Q: What is the target, and where does the binder sit on it?

A: It is a NADAR domain-containing protein from an unclassified Caudoviricetes virus, possibly just one domain of it. The site combines a helix near the N-terminus with several loops.

Q: Here is the target sequence: MEMLALNLRLDKSVVYGFRGRYGFLSNMARLDNPIVLKDPDGNDVKFPTVEHFFQAVKSEDWDDRKYVAAIKTPGEAKKWVYANVATRDDWDDIQIGVMYHGLKWKFSENNPTILEKAKKLKGMTLLEANMWGDHYWGVNHLTGDGENVLGRLIMKRLREIL

And here is the starting design, a 93-residue minibinder: SRVAELFRTLEEDLDEEDFKDFKEELAEILGEFVIDADGEIDEELLRQVARDLYEQYLGAAADDPDGEPRITFDAFLAGLREYAEREARRRRR

This is the structural model for those sequences.
């Protein structure tokens, strides 16, 4: 067990953590073109990162969503939502679909800088090895344990377009 | 010291979030894998870890059109070795 994470980290076919040169895989990465939702009046609401988008959709209130879209950093957006939004009742049912909607936009011709970097990762295993304890979307960076749902969704998307 | 010079160079070359992540990741990897409970350093693992971190964090910076990273791998490894030795000494106390 203790050597599994080290072996994964040193494996040339594995991306182990979405940091440094792999930071573009993080939901915190700035998009070339923001994700756009239409509010009830038909106006565009633009989310600069997948994280802004994902956090905003936890609320059904368009005032919350517009506020989140305007927050400068995705980390601040996450904190604001944690403190101020009662997550919608159906979140557990829809969150994977919401994430994948954002990832389809991110890994597309709408984000050519990101897409070009992603092409270099064809066939690689992508693990969101993280230091903040999210074992559902990612894995523990010291043990390798976790569901890696984010990594799995990104790999699914890359198989569709590469 | 080599450690201070290493961290100064990295702080200048990496954005704030990457530098924070690098420091946290380095401390945890060294403590978990490279330095044992007796304060002995696995030099082969240290070199492998150093190569991995160098490529991950400075490989992106090394994509600069000017070619070379501001710090060589050998200088990076030397700094990491000194950092690991400081942590190892604390364990031997």
């Amino acid at each position: 067990m203790e050597m599994l994470a080290l072996n994964l980290r040193l494996d040339k076919s594995v991306v182990y953590g979405f940091r440094g040169r792999y930071g573009f895989l993080s939901n915190m990465a700035r998009l070339d073109n923001p994700i756009v939702l239409k509010d009830p009046d038909g106006n565009d609401v633009k989310f600069p990162t997948v994280e802004h988008f994902f956090q905003a959709v936890k609320s059904e209130d368009w005032d919350d969503r517009k506020y989140v879209a305007a927050i400068k950093t995705p980390g601040e957006a996450k904190k604001w939502v944690y403190a101020n939004v009662a997550t919608r009742d159906d979140w557990d049912d829809i969150q994977i679909g919401v994430m994948y909607h954002g990832l389809k936009w991110k890994f597309s011709e709408n984000n050519p800088t990101i897409l070009e970097k992603a092409k270099k990762l064809k066939g690689m295993t992508l693990l969101e090895a993280n230091m903040w304890g999210d074992h559902y979307w990612g894995v523990n960076h010291l043990t390798g344990d976790g569901e890696n749902v984010l990594g799995r969704l990104i790999m699914k998307r890359l198989r569709e377009i590469l | 010291s080599r450690v201070a010079e290493l961290f100064r160079t990295l702080e200048e070359d990496l954005d704030e979030e990457d530098f924070k992540d690098f420091k946290e990741e380095l401390a945890e990897i060294l403590g978990e894998f490279v330095i044992d409970a007796d304060g002995e350093i696995d030099e082969e693992l240290l070199r492998q870890v150093a190569r991995d971190l160098y490529e991950q964090y400075l490989g992106a910076a090394a994509d600069d059109p000017d070619g070379e990273p501001r710090i060589t791998f050998d200088a990076f490894l030397a700094g990491l070795r000194e950092y690991a030795e400081r942590e190892a000494r604390r364990r031997r106390r």

How do they meet?

A: All structures and binding outcomes here are computed predictions, not measurements. The binder's second helix lies against the target's Arg9, Arg19, Met131, His141 and Leu142. Its third helix meets the target's Leu6, Leu10 and the loop from Arg19 to Arg21. Each variant is made from, and compared with, the best design so far, called the baseline.

Q: What does mutating the binder's glutamate 32 to histidine do?

A: It is predicted to boost binding, and it joins the baseline. In helix 2, Glu32 rests against the target's Leu142. Histidine keeps that contact and also reaches the target's Met1. A largely neutral ring may suit these nonpolar neighbours better than a carboxylate does.

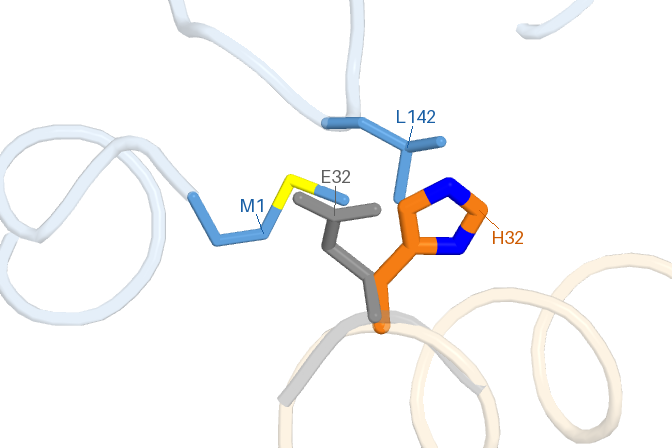
Glutamate 32 to histidine, with the old side chain in gray, the new one in orange, and the target's Met1 and Leu142 in blue. Only one of the repeated predictions is pictured each time, with dashes for its possible hydrogen bonds; some don't hold up in repeat predictions, and the text doesn't count them.

Q: What about tyrosine 57 to glutamine, in helix 3?

A: This variant is predicted to bind far more weakly, so tyrosine stays. Tyr57 hydrogen-bonds to the target's Arg19 and lies against both Arg19 and Gly20. Glutamine can form hydrogen bonds but lacks the broad ring, which may matter. The variant cannot be placed reliably, so its contacts are unknown.

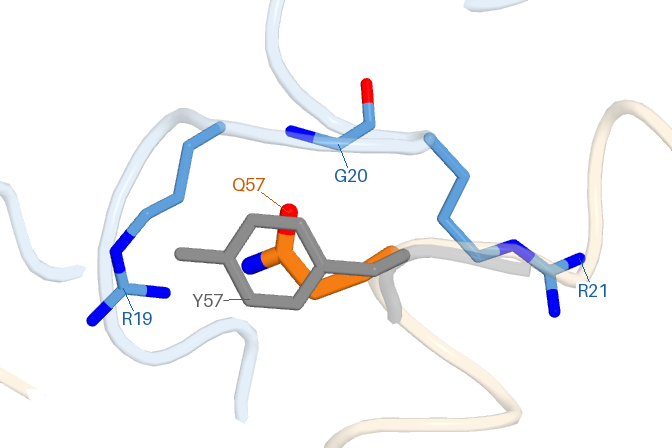
Tyrosine 57 to glutamine, beside the target's Arg19, Gly20 and Arg21.

Q: And glutamate 25 to arginine, in helix 2?

A: That is expected to hurt badly, and it is dropped. Glu25 forms salt bridges with the target's Arg9 and Arg19 and touches Met131. No dependable arrangement emerges for the variant, but a positive charge between those arginines would plausibly turn attraction into repulsion.

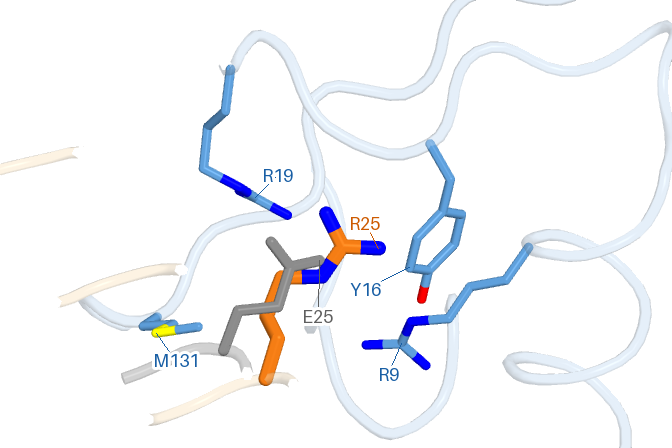
Glutamate 25 to arginine, with the target's Arg9, Tyr16, Arg19 and Met131.

Q: How does leucine 80 to valine, in helix 4, fare?

A: The variant is predicted to bind more tightly and becomes the baseline. Neither side chain makes lasting contact with the target. Elsewhere, the binder's His32 now touches and hydrogen-bonds to the target's Glu2, while the binder's Glu28 leaves the target's Leu142. The smaller residue may alter how the helices settle, though the contacts offer no direct explanation.

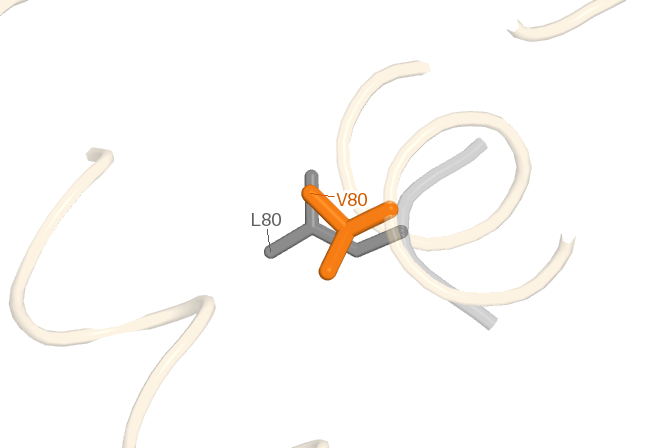
Leucine 80 to valine, with no target residue close enough to show.

Q: What happens with alanine 62 to valine, in helix 3?

A: Predicted binding stays about the same, and the baseline keeps alanine. Neither residue steadily touches the target, so the added bulk presumably has little to act on.

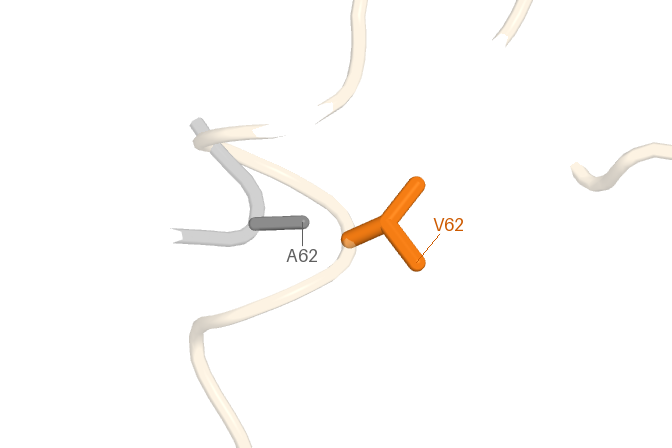
Alanine 62 to valine, with no target residue near enough to draw.

Q: And aspartate 52 to valine, in the same helix?

A: It is predicted to diminish binding and is not kept. In the baseline, Asp52 makes a salt bridge with the target's Arg9 and leans on Leu10. Valine retains only the Leu10 contact, and the binder's Glu25, His32 and Phe33 each lose some packing. Giving up Arg9 with nothing in return is a likely cause.

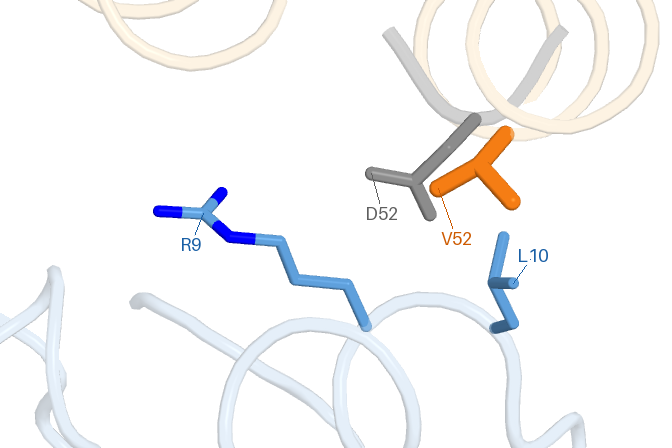
Aspartate 52 to valine, beside the target's Arg9 and Leu10.

Q: What does glutamine 56 to asparagine, also in helix 3, do?

A: Little change in binding is expected, and glutamine stays. Gln56 hydrogen-bonds to the backbone of the target's Gly17 and Arg19. The shorter asparagine loses those bonds but rests against Arg19, while keeping a contact with the target's Tyr22 and a backbone-to-backbone bond with Arg21. These may be enough, even though the binder's Asp21 and Tyr57 lose some packing.

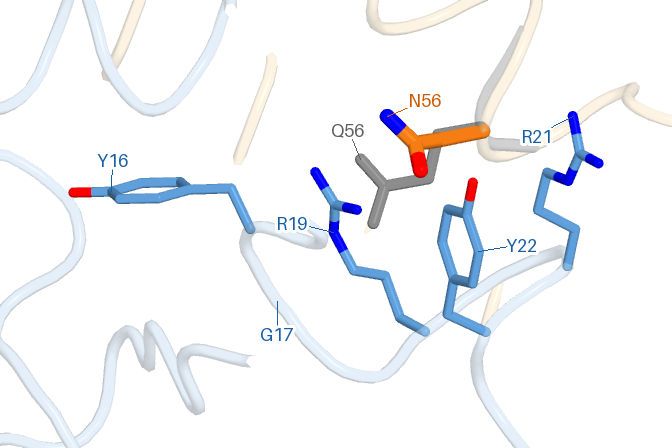
Glutamine 56 to asparagine, among the target's Tyr16, Gly17, Arg19, Arg21 and Tyr22.

Q: How about glutamate 25 to isoleucine?

A: This mutation is predicted to diminish binding sharply, so the baseline stands. Isoleucine still touches the target's Met131 but cannot form salt bridges with Arg9 and Arg19. The binder's Asp18 and His32 also lose hydrogen bonds to the target. New packing by its Glu28 and Phe33 apparently cannot make up for the lost polar contacts.

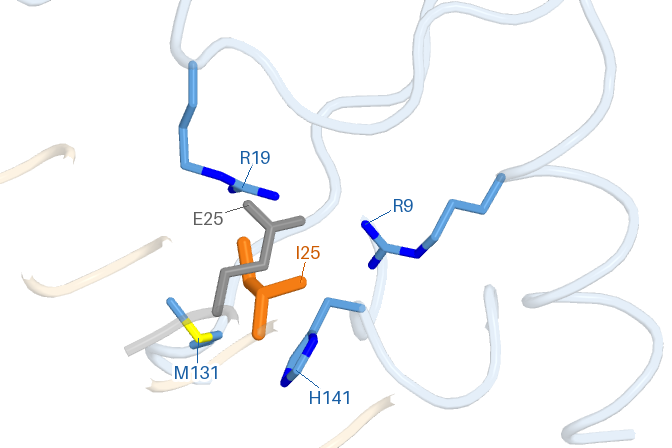
Glutamate 25 to isoleucine, with the target's Arg9, Arg19, Met131 and His141.

Q: And tyrosine 57 to arginine?

A: The variant is predicted to bind much more weakly and is set aside. Its position on the target is too uncertain to read contacts from. It replaces a ring that lies on the target's Arg19 with a flexible side chain of like charge, so repulsion may compound the loss of packing.

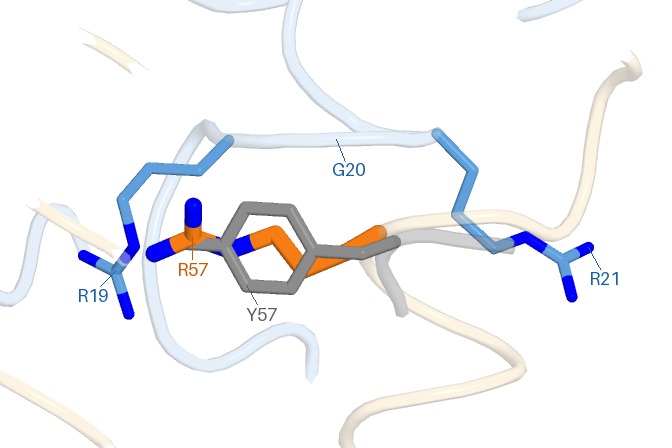
Tyrosine 57 to arginine, near the target's Arg19, Gly20 and Arg21.

Q: What about tyrosine 57 to aspartate?

A: It is expected to hurt greatly, and tyrosine remains. Aspartate forms a salt bridge with the target's Arg19 and still touches it, but no longer meets Gly20. The binder's Asp18 also loses its bond to the Gly20 backbone, and its Asp21 comes away from Arg19. Complementary charge seems a poor substitute for tyrosine's size and shape.

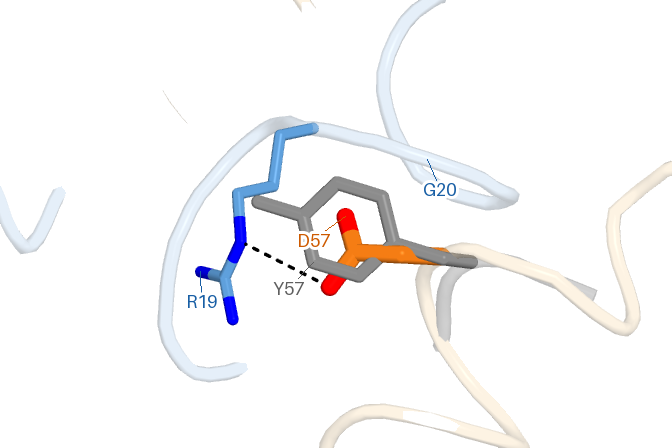
Tyrosine 57 to aspartate, beside the target's Arg19 and Gly20.

Q: How does glutamate 28 to phenylalanine, in helix 2, turn out?

A: It is predicted to diminish binding severely and is dropped. Glu28 touches and hydrogen-bonds to the target's His141. Phenylalanine lies against His141 and Leu142 but cannot make that bond. The binder's His32 also loses the target's Glu2, and its Phe33 loses Leu142. The ring may both remove a useful polar contact and crowd its neighbours.

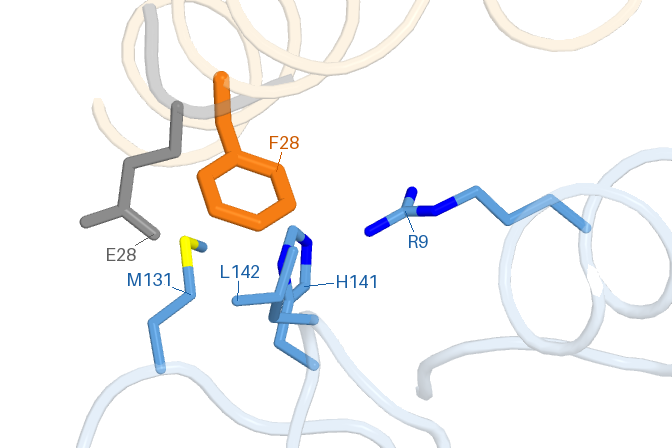
Glutamate 28 to phenylalanine, with the target's Arg9, Met131, His141 and Leu142.

Q: And tyrosine 57 to serine?

A: This variant is predicted to bind far more weakly, leaving the baseline unchanged. Serine only grazes the target's Gly20 and gives up tyrosine's hold on Arg19. The binder's Asp18 and Gln56 also lose hydrogen bonds to that loop's backbone, which suggests that the large ring helps seat the residues around it.

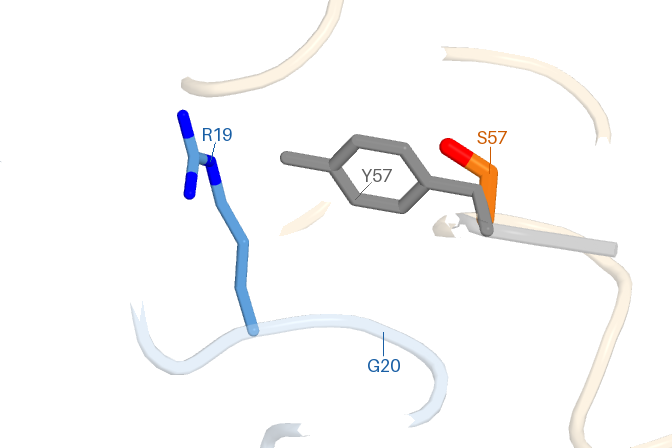
Tyrosine 57 to serine, near the target's Arg19 and Gly20.

Q: What does phenylalanine 33 to arginine, in helix 2, do?

A: It is expected to hurt, so phenylalanine stays. Phe33 nestles against the target's Glu2, Leu6 and Leu142. Arginine keeps Leu6, touches Met3 and hydrogen-bonds to the Met1 backbone, but neither it nor the binder's His32 now contacts Glu2 or Leu142. A nonpolar ring probably spans the target's leucines better than a charged chain can.

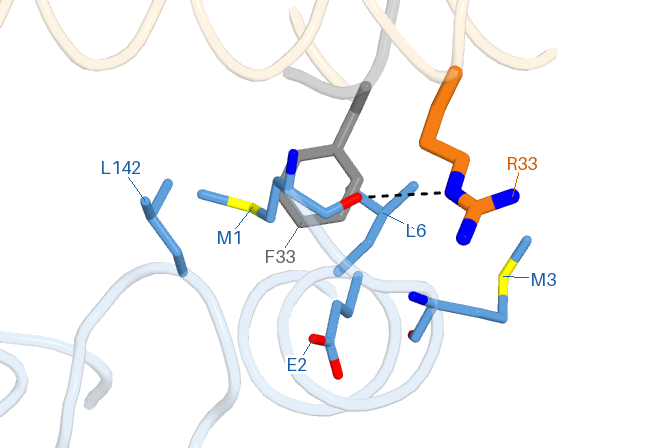
Phenylalanine 33 to arginine, among the target's Met1, Glu2, Met3, Leu6 and Leu142.

Q: How about aspartate 52 to tryptophan?

A: This mutation is expected to help, and it is carried forward. Tryptophan gives up the salt bridge and the contact with the target's Leu10, instead lying against Arg9 and hydrogen-bonding to its backbone. The binder's Glu55 gains a salt bridge with the target's Arg21, Gln56 a bond to the target's Tyr16 backbone, and Phe33 a contact with the target's Ala5, though His32 loses the target's Glu2. Taken with valine, this suggests that engaging Arg9 matters more here than negative charge.

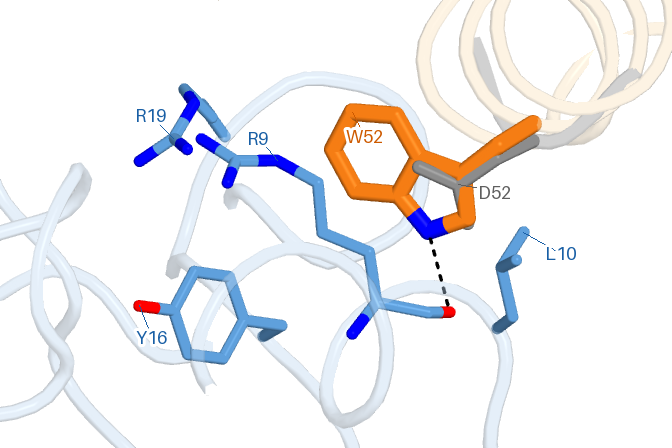
Aspartate 52 to tryptophan, with the target's Arg9, Leu10, Tyr16 and Arg19.

Q: And glutamate 28 to aspartate?

A: Binding is predicted to be essentially unchanged, and glutamate is retained. Both acids hydrogen-bond to the target's His141 and touch His141 and Leu142, although the binder's Phe33 slips off the target's Ala5 in the variant. Given the phenylalanine result, keeping the hydrogen bond seems more important than exact length.

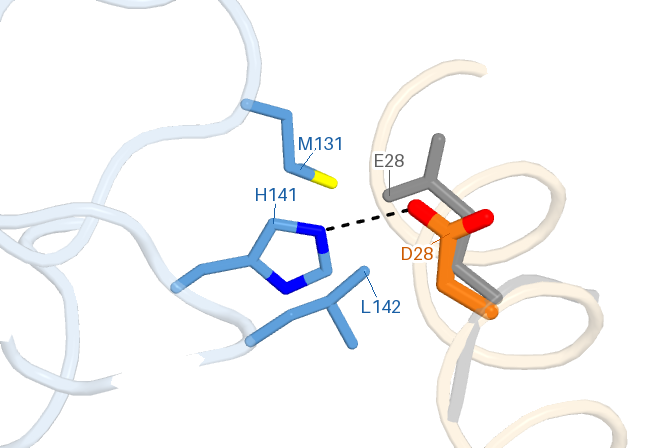
Glutamate 28 to aspartate, beside the target's Met131, His141 and Leu142.

Q: What about glutamate 25 to aspartate?

A: The variant is predicted to bind much more weakly and is not adopted. Aspartate keeps the salt bridge with the target's Arg19 but loses Arg9 and Met131, and the binder's Asp21 and Phe33 lose some packing too. The charge is unchanged, so glutamate's extra methylene probably supplies the reach needed to bridge the arginines.

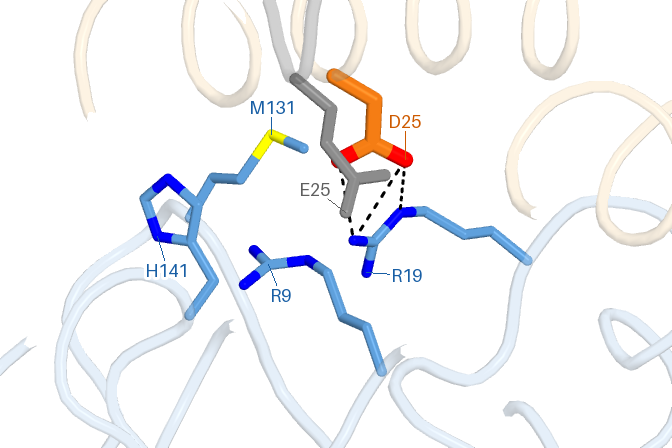
Glutamate 25 to aspartate, with the target's Arg9, Arg19, Met131 and His141.

Q: Which design comes out best overall?

A: The one combining glutamate 32 to histidine, leucine 80 to valine and aspartate 52 to tryptophan. It is predicted to bind far more tightly than the start, and its interface is modelled with confidence.

Its sequence is: SRVAELFRTLEEDLDEEDFKDFKEELAEILGHFVIDADGEIDEELLRQVARWLYEQYLGAAADDPDGEPRITFDAFLAGVREYAEREARRRRR

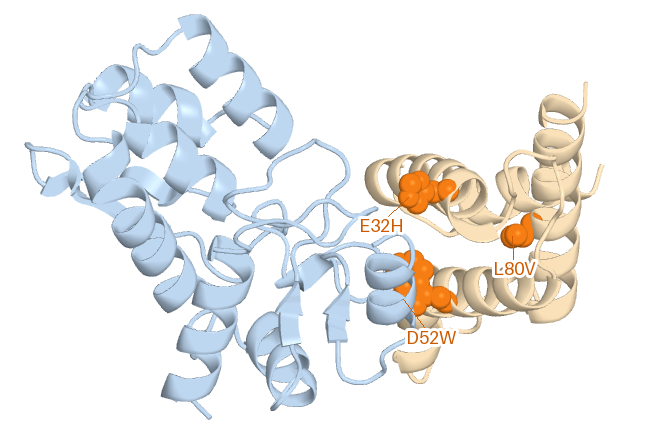
The final complex, with the target in pale blue, the binder in pale orange, and side chains that differ from the start as orange spheres.

Q: So what does this target want from a binder?

A: The predictions favor a binder built around the target's Arg9 and Arg19. Binder position 25 calls for glutamate, with the charge and length to reach both. Position 57 calls for tyrosine, which lies against Arg19 and hydrogen-bonds to it. At 52, tryptophan against Arg9 does best of the residues tried.

Around that core, they favor an acid at 28 for the target's His141, histidine over glutamate at 32, and phenylalanine at 33 against the target's leucines. Position 56 accepts either amide side chain, and away from the interface valine is preferred to leucine at 80, for unclear reasons.

They argue against shortening, neutralizing or reversing the acid at 25, and against replacing the ring at 57 with a non-aromatic polar or charged group. Phenylalanine at 28, arginine at 33 and valine at 52 are also expected to hurt.